# Substitutions in a minibinder against an archaeal winged helix protein

The target was a winged helix DNA-binding protein from Methanomassiliicoccaceae archaeon DOK, possibly a single domain of it.

Target sequence: MSKTRIGDVLESANSVDILFYIHNHPGCRKSDIYQNVTRNAHTKEKIECLGKEGLIDMEQTSRPNAILLSLSEKGRTLTDLLLEAERILTQTHESE

The site was a largely hydrophobic helical surface running from the target's Lys74 to Leu89, together with Val9 and Leu10 and the nearby acids Glu11 and Glu53. The 69-residue binder faced it mainly with its second and third helices.

Starting binder sequence: MSELEKLMEKYGVKSEFTRAALERLYEKGKEGLPDYNELLEIMVEVMKVVDGFSDKIAKDFIEDFKNLQ

Predicted complex (target, then binder):
């Protein structure tokens, strides 16, 4: 279940929720996604897919060994669009 | 092969993100999703960013997408 309405509309939620978390926490660790967004088995696959499509950047560090996540320029643009869509979806209930 | 899949292949939509989003919007559009047209306009921009489509091609795709429904 997505934490956002746009996530429910577009897909099973994990990719959108991951993008939103990284947007709010640039440079977070890959492990932070598992702790703060979702722990399900698809999370690893979704992170890898986002990287493969050029939506997030992954930086391996060596002291300590960690994978840091940030949005690419493409990923920032996409995430801004998704945030606008979330605003639209949450606004429609005010038009009584 | 569904009509949506044929359309996506015709235009060369390859991103897993974009294809999944289009499939969801197709199903939600049949159900009468509020703000559907505004979401489609956002989807034009998503396809330009994620799939590298020009403005014209992305808009042409979305128009054809609407006509499937």
């Amino acid at each position: 279940m997505s934490k956002t309405r746009i996530g429910d509309v577009l897909e099973s939620a994990n990719s959108v929720d991951i993008l939103f978390y990284i947007h709010n926490h640039p440079g977070c660790r890959k492990s932070d996604i598992y702790q703060n967004v979702t722990r399900n088995a698809h999370t690893k696959e979704k992170i890898e897919c986002l990287g493969k499509e050029g939506l997030i950047d992954m930086e391996q560090t060596s002291r300590p060994n960690a994978i840091l996540l940030s949005l690419s320029e493409k990923g920032r643009t996409l995430t801004d669009l998704l945030l606008e869509a979330e605003r639209i979806l949450t606004q429609t209930h005010e038009s009584e | 092969m569904s009509e949506l899949e044929k359309l996506m292949e015709k235009y060369g939509v390859k991103s897993e993100f974009t294809r999944a989003a289009l499939e969801r919007l197709y199903e939600k559009g049949k159900e009468g999703l509020p703000d559907y047209n505004e979401l489609l306009e956002i989807m034009v921009e998503v396809m330009k960013v994620v799939d590298g489509f020009s403005d014209k091609i992305a808009k042409d795709f979305i128009e054809d997408f609407k006509n499937l429904q």

All structures and changes in binding described here were computed, not measured. Each design was made from, and compared with, the best one so far, called the parent.

## Phenylalanine in place of Glu16

The binder's Glu16 rested against the target's Cys49 and made a backbone hydrogen bond to the target's Glu53, which brought like charges together. The predicted outcome of phenylalanine for engagement of the target was essentially no change, so the parent stayed. The ring lay against Glu53, without the other contacts. Relief of repulsion may have offset their loss.

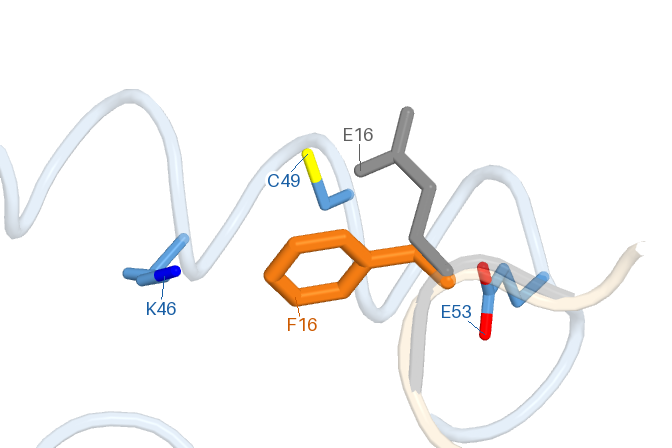
Phenylalanine in place of Glu16 near the target's Lys46, Cys49 and Glu53, with the old side chain gray, the new one orange and target residues blue. In every panel, a dashed line is a polar contact in that particular model; a bond that most other predictions lack is treated as absent in the text.

## Arginine in place of Glu16, tryptophan in place of Leu33

The binder's Glu16 sat by the target's Cys49 and Glu53, while Leu33, in a binder loop, grazed the target's Val9. Following these substitutions, the complex was predicted to be less stable. No reliable binding arrangement emerged. Arginine might seem a natural partner for Glu53, but its effect could not be separated from that of the bulky tryptophan.

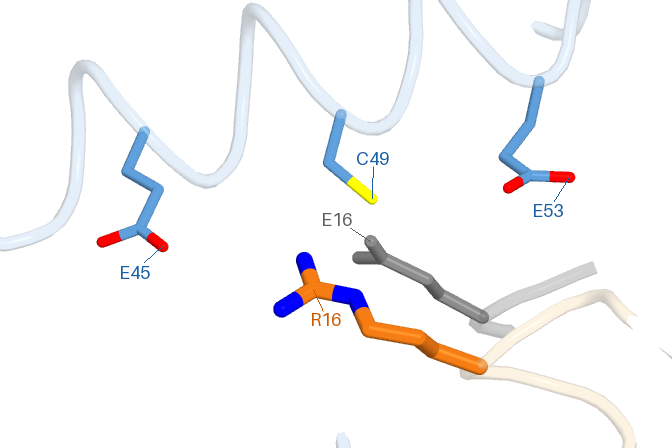
Arginine in place of Glu16, with the target's Glu45, Cys49 and Glu53.

## Glutamine in place of Leu39, proline in place of Val50

In the binder's third helix, Leu39 lay against the target's Ala85 and Leu89, and Val50 against its Leu78. The variant's predicted grip loosened greatly, and its position on the target was uncertain. Glutamine brought a polar group to a hydrophobic patch, and proline removed a backbone hydrogen bond donor from a helix. Either could have been responsible.

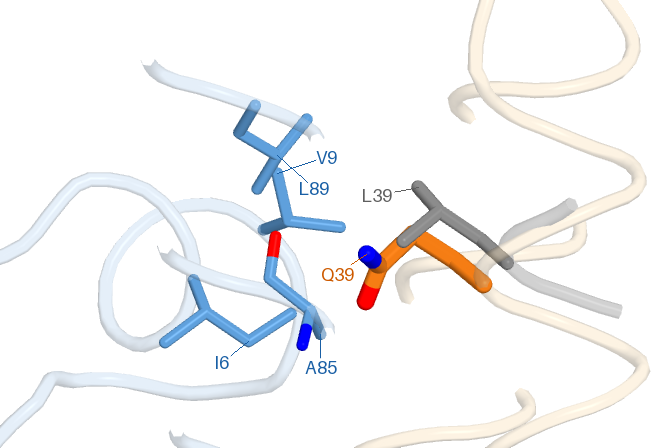
Glutamine in place of Leu39, overlaid on the parent's pose, with the target's Ile6, Val9, Ala85 and Leu89.

## Serine in place of Glu45, phenylalanine in place of Val46

Both binder residues touched the target's Leu81, and Val46 also reached Leu78. The computed outcome for engagement was a loss, with no dependable model of the complex. Serine may have been too short to cover Leu81, or phenylalanine too large for the space between the helices.

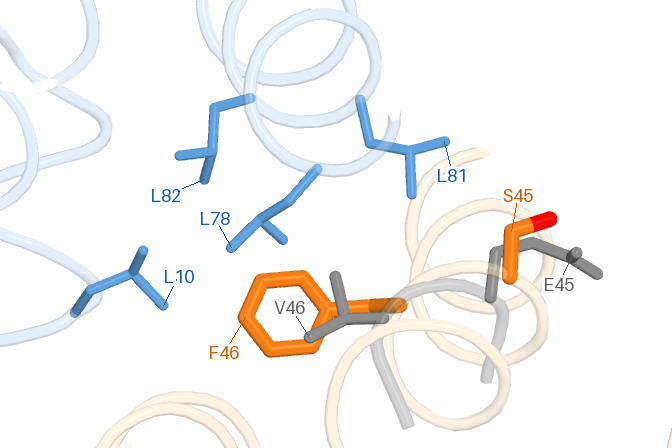
Serine in place of Glu45 and phenylalanine in place of Val46, with the target's Leu10, Leu78, Leu81 and Leu82.

## Aspartate in place of Val50

The binder's Val50 made a hydrophobic contact with the target's Leu78. Following the substitution to aspartate alone, the modelled complex was far less stable and had no well-defined arrangement. A carboxylate pressed against leucine would give up water without gaining a polar partner, which probably explained the penalty.

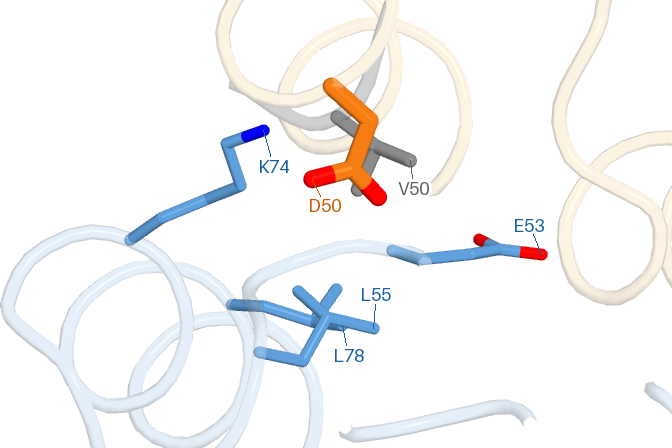
Aspartate in place of Val50, overlaid on the parent's pose, with the target's Glu53, Leu55, Lys74 and Leu78.

## Methionine in place of Ala21, leucine in place of Ile42

Ala21, in the binder's second helix, met the target's Leu10. The binder's Ile42 nestled among the target's Leu81, Glu84 and Ala85. The variant's expected grip loosened, and it could not be placed with confidence. Both substitutions kept hydrophobic character, so size or shape was the likelier problem, though neither could be singled out.

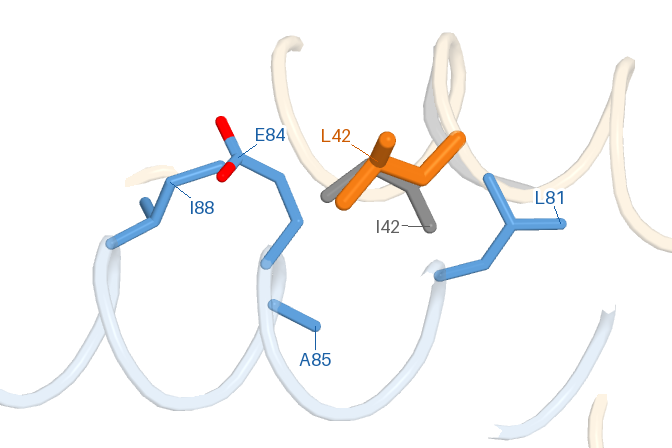
Leucine in place of Ile42, with the target's Leu81, Glu84, Ala85 and Ile88.

## Valine in place of Ala21

The binder's Ala21 offered only a methyl group to the target's Leu10. The predicted outcome of valine for engagement was a loss, again without a trustworthy pose. Together with the methionine design, this suggested little spare room beside Leu10. Valine also suits helices less well than alanine.

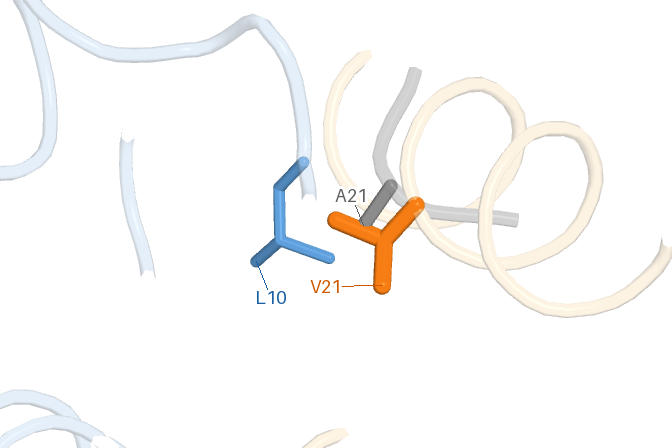
Valine in place of Ala21, beside the target's Leu10.

## Isoleucine in place of Leu25

One helical turn along, the binder's Leu25 also leaned on the target's Leu10. Following the substitution, the complex was computed to be less stable, and its geometry was uncertain. Isoleucine has the same size as leucine but branches closer to the backbone, so it may have fitted Leu10 less neatly.

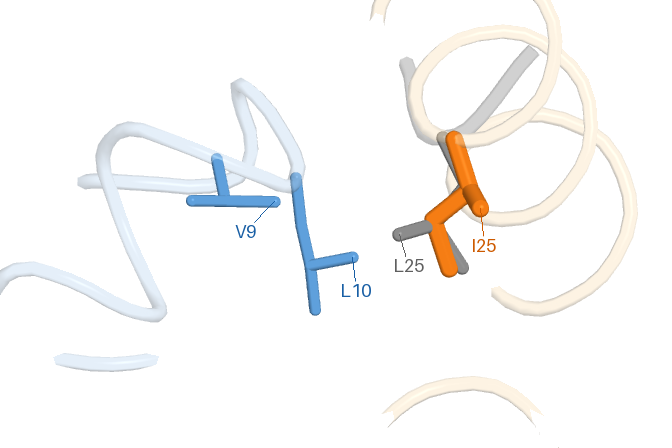
Isoleucine in place of Leu25, with the target's Val9 and Leu10.

## Leucine in place of Glu45

The binder's Glu45 lay across the target's Leu81. The predicted grip of the leucine variant loosened sharply, leaving no convincing pose. The contacts did not explain this, since leucine against leucine looks reasonable. Possibly glutamate suited an edge position, where its methylenes could touch Leu81 while its charge stayed in water.

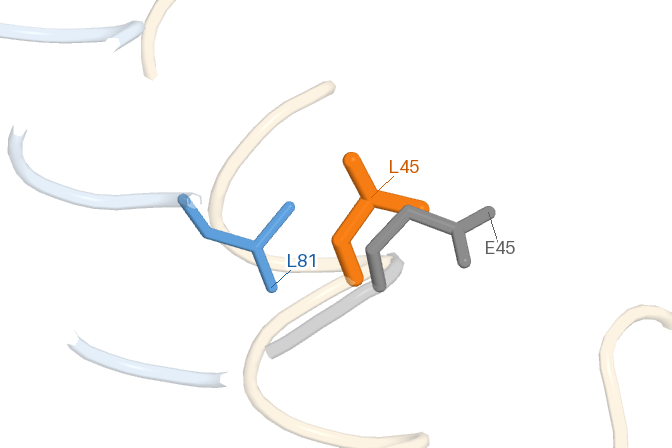
Leucine in place of Glu45, beside the target's Leu81.

## Tyrosine in place of Phe17, isoleucine in place of Val50

The binder's Phe17 sat against the target's Leu78 and Leu82, and Val50 shared Leu78. The modelled outcome for engagement was a large loss, with no reliable placement of the binder. Tyrosine may have pushed a hydroxyl into a nonpolar pocket, or isoleucine may have crowded it. This design alone could not distinguish the two.

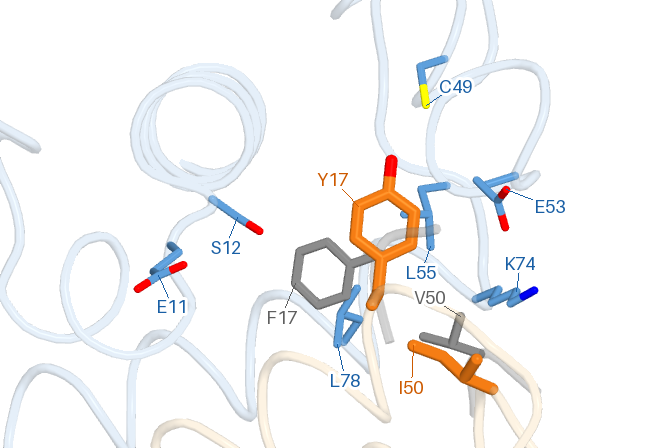
Tyrosine in place of Phe17 and isoleucine in place of Val50, with target residues including Ser12, Glu53, Leu55 and Leu78.

## Glycine in place of Ala20

Ala20, in the binder's second helix, only brushed the target's Leu10. Following the substitution, the complex was predicted to be more stable, and this design became the parent. Gly20 lightly touched both Leu10 and Ser12 of the target. Glycine usually costs helix stability, but removing the methyl may have let the helix settle closer to the target's loop.

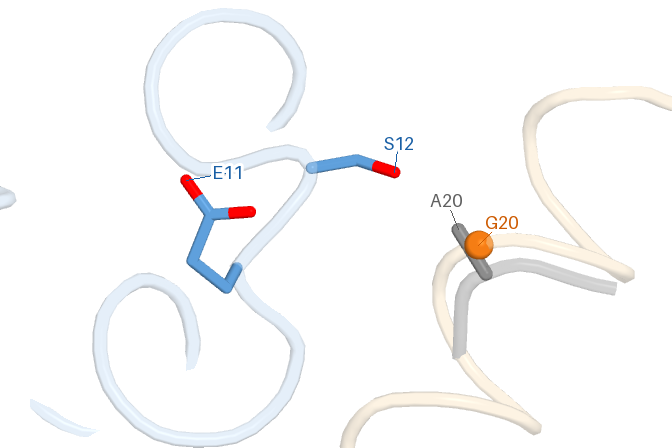
Glycine in place of Ala20, near the target's Glu11 and Ser12.

## Asparagine in place of Leu33

In the Gly20 parent, the binder's Leu33 made marginal contact with the target's Val9. The computed grip of the asparagine variant loosened. Asn33 had no consistent target contact. Elsewhere, the binder's Arg24 gained contact with Val9, while its Phe17 lost contact with the target's Ser15. These shifts suggested that leucine helped position the binder despite touching so little of the target.

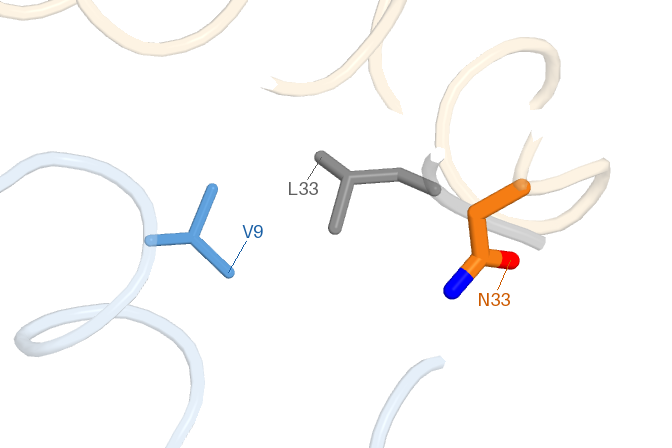
Asparagine in place of Leu33, near the target's Val9.

## Isoleucine in place of Val50

The binder's Val50 still rested on the target's Leu78. The predicted outcome of isoleucine alone was no appreciable change in engagement, and valine was kept. Ile50 held the same contact, so there appeared to be room for one more carbon. That made Tyr17 the likelier cause of the earlier paired loss, although the two designs had different parents.

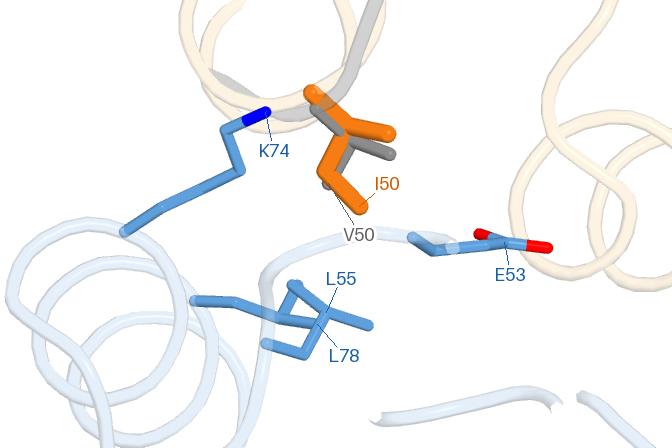
Isoleucine in place of Val50, with the target's Glu53, Leu55, Lys74 and Leu78.

## Leucine in place of Met47

Met47, in the binder's third helix, had no persistent contact with the target. Following the substitution, the modelled complex was more stable, and Leu47 joined Gly20 in the parent. Leucine made no lasting target contact either, so the interface offered no explanation. It may have improved the binder's own packing behind Val46 and Val50.

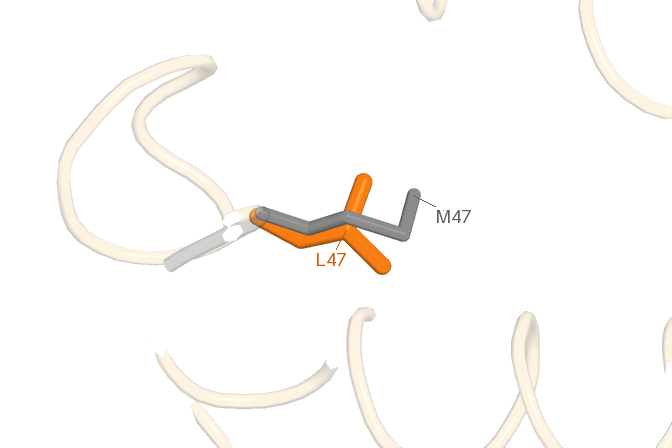
Leucine in place of Met47, with no target residue close enough to be drawn.

## Proline in place of Leu39

The binder's Leu39 covered the target's Ala85 and Leu89. The expected grip of the proline variant loosened greatly. Pro39 touched the target's Val9 instead, and the binder's Phe17, Leu25 and Asp35 lost their contacts with Leu82, Leu10 and Ile88, respectively. Such widespread losses suggested a distorted helix or a shifted binder. Like the earlier glutamine, proline also removed a sizeable hydrophobic side chain.

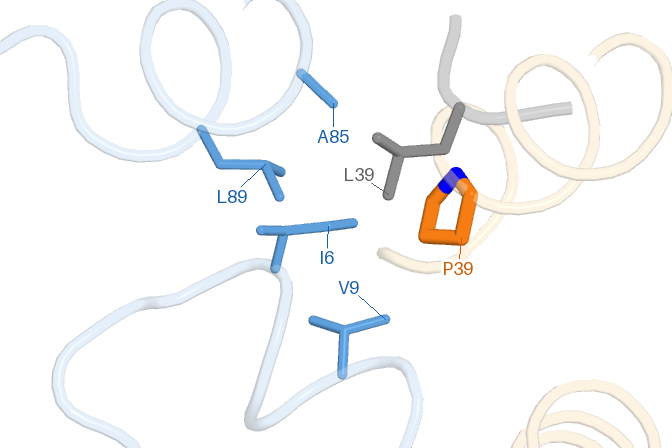
Proline in place of Leu39, overlooking the target's Ile6, Val9, Ala85 and Leu89.

## Lysine in place of Glu23, proline in place of Arg24

In the binder's second helix, Glu23 had no regular target contact. Arg24 donated a hydrogen bond to the backbone of the target's Asp8 and lay against Leu10 and Glu11. The predicted outcome of the pair for engagement was an improvement, and both were carried forward.

Lys23 stayed clear of the target, while Pro24 kept the Leu10 and Glu11 contacts without the hydrogen bond. The binder's Phe17 gained a backbone hydrogen bond to the target's Glu53, and its Lys28 gained one to the backbone of Val9. Less favorably, the binder's Glu27 approached the like-charged Glu11, and Leu39 left Ala85. Proline may have reshaped the helix usefully, or lysine may have suited this acidic part of the target. Neither was tested alone.

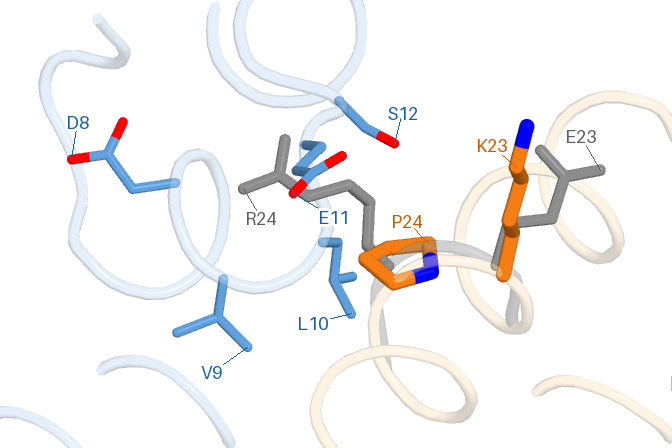
Lysine in place of Glu23 and proline in place of Arg24, with the target's Asp8, Val9, Leu10, Glu11 and Ser12.

## The resulting binder

The best design carried Gly20, Lys23, Pro24 and Leu47. It was predicted to bind far better than the starting design, with a confidently modelled interface that included a salt bridge from the binder's Lys28 to the target's Glu11.

Final binder sequence: MSELEKLMEKYGVKSEFTRGALKPLYEKGKEGLPDYNELLEIMVEVLKVVDGFSDKIAKDFIEDFKNLQ

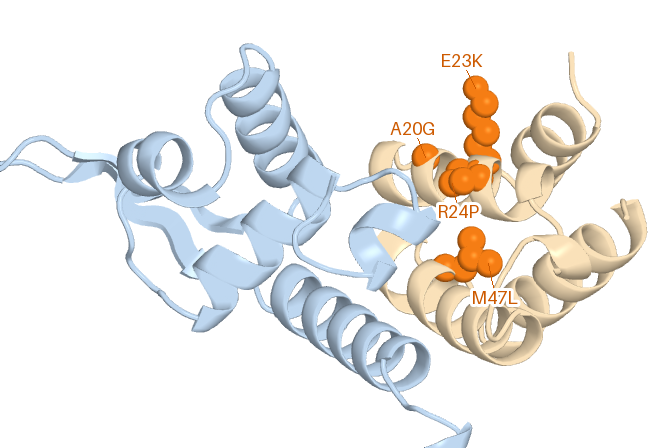
The final complex, with the target pale blue, the binder pale orange and the substituted side chains as orange spheres.

## What this target wanted from a binder

The predictions favored closely fitted hydrophobic side chains along the target's leucine-rich helix. On the binder, that meant Phe17 against Leu78 and Leu82, Val46 and valine or isoleucine at position 50 against Leu78, Ile42 among Leu81, Glu84 and Ala85, and Leu39 against Leu89. Support for Phe17, Ile42 and Val46 came only from contacts and paired substitutions. Around the target's Leu10, the predictions favored small binder residues, Gly20 and Ala21, along with Leu25 and the Lys23 and Pro24 pair.

At the edges, the binder's Ser15, Glu16 and Phe17 hydrogen-bonded to the target's Glu53, and Lys28 complemented Glu11. Binder position 16 tolerated phenylalanine, whereas glutamate was strongly preferred to leucine at 45. Leucine was favored at 33 and 47 despite little or no target contact.

The predictions argued against aspartate at binder position 50, proline at 39, extra bulk at 21, isoleucine at 25 and probably tyrosine at 17. Position mattered more than general rules, since glycine and proline, both usually avoided in helices, appeared in the second helix of the best design.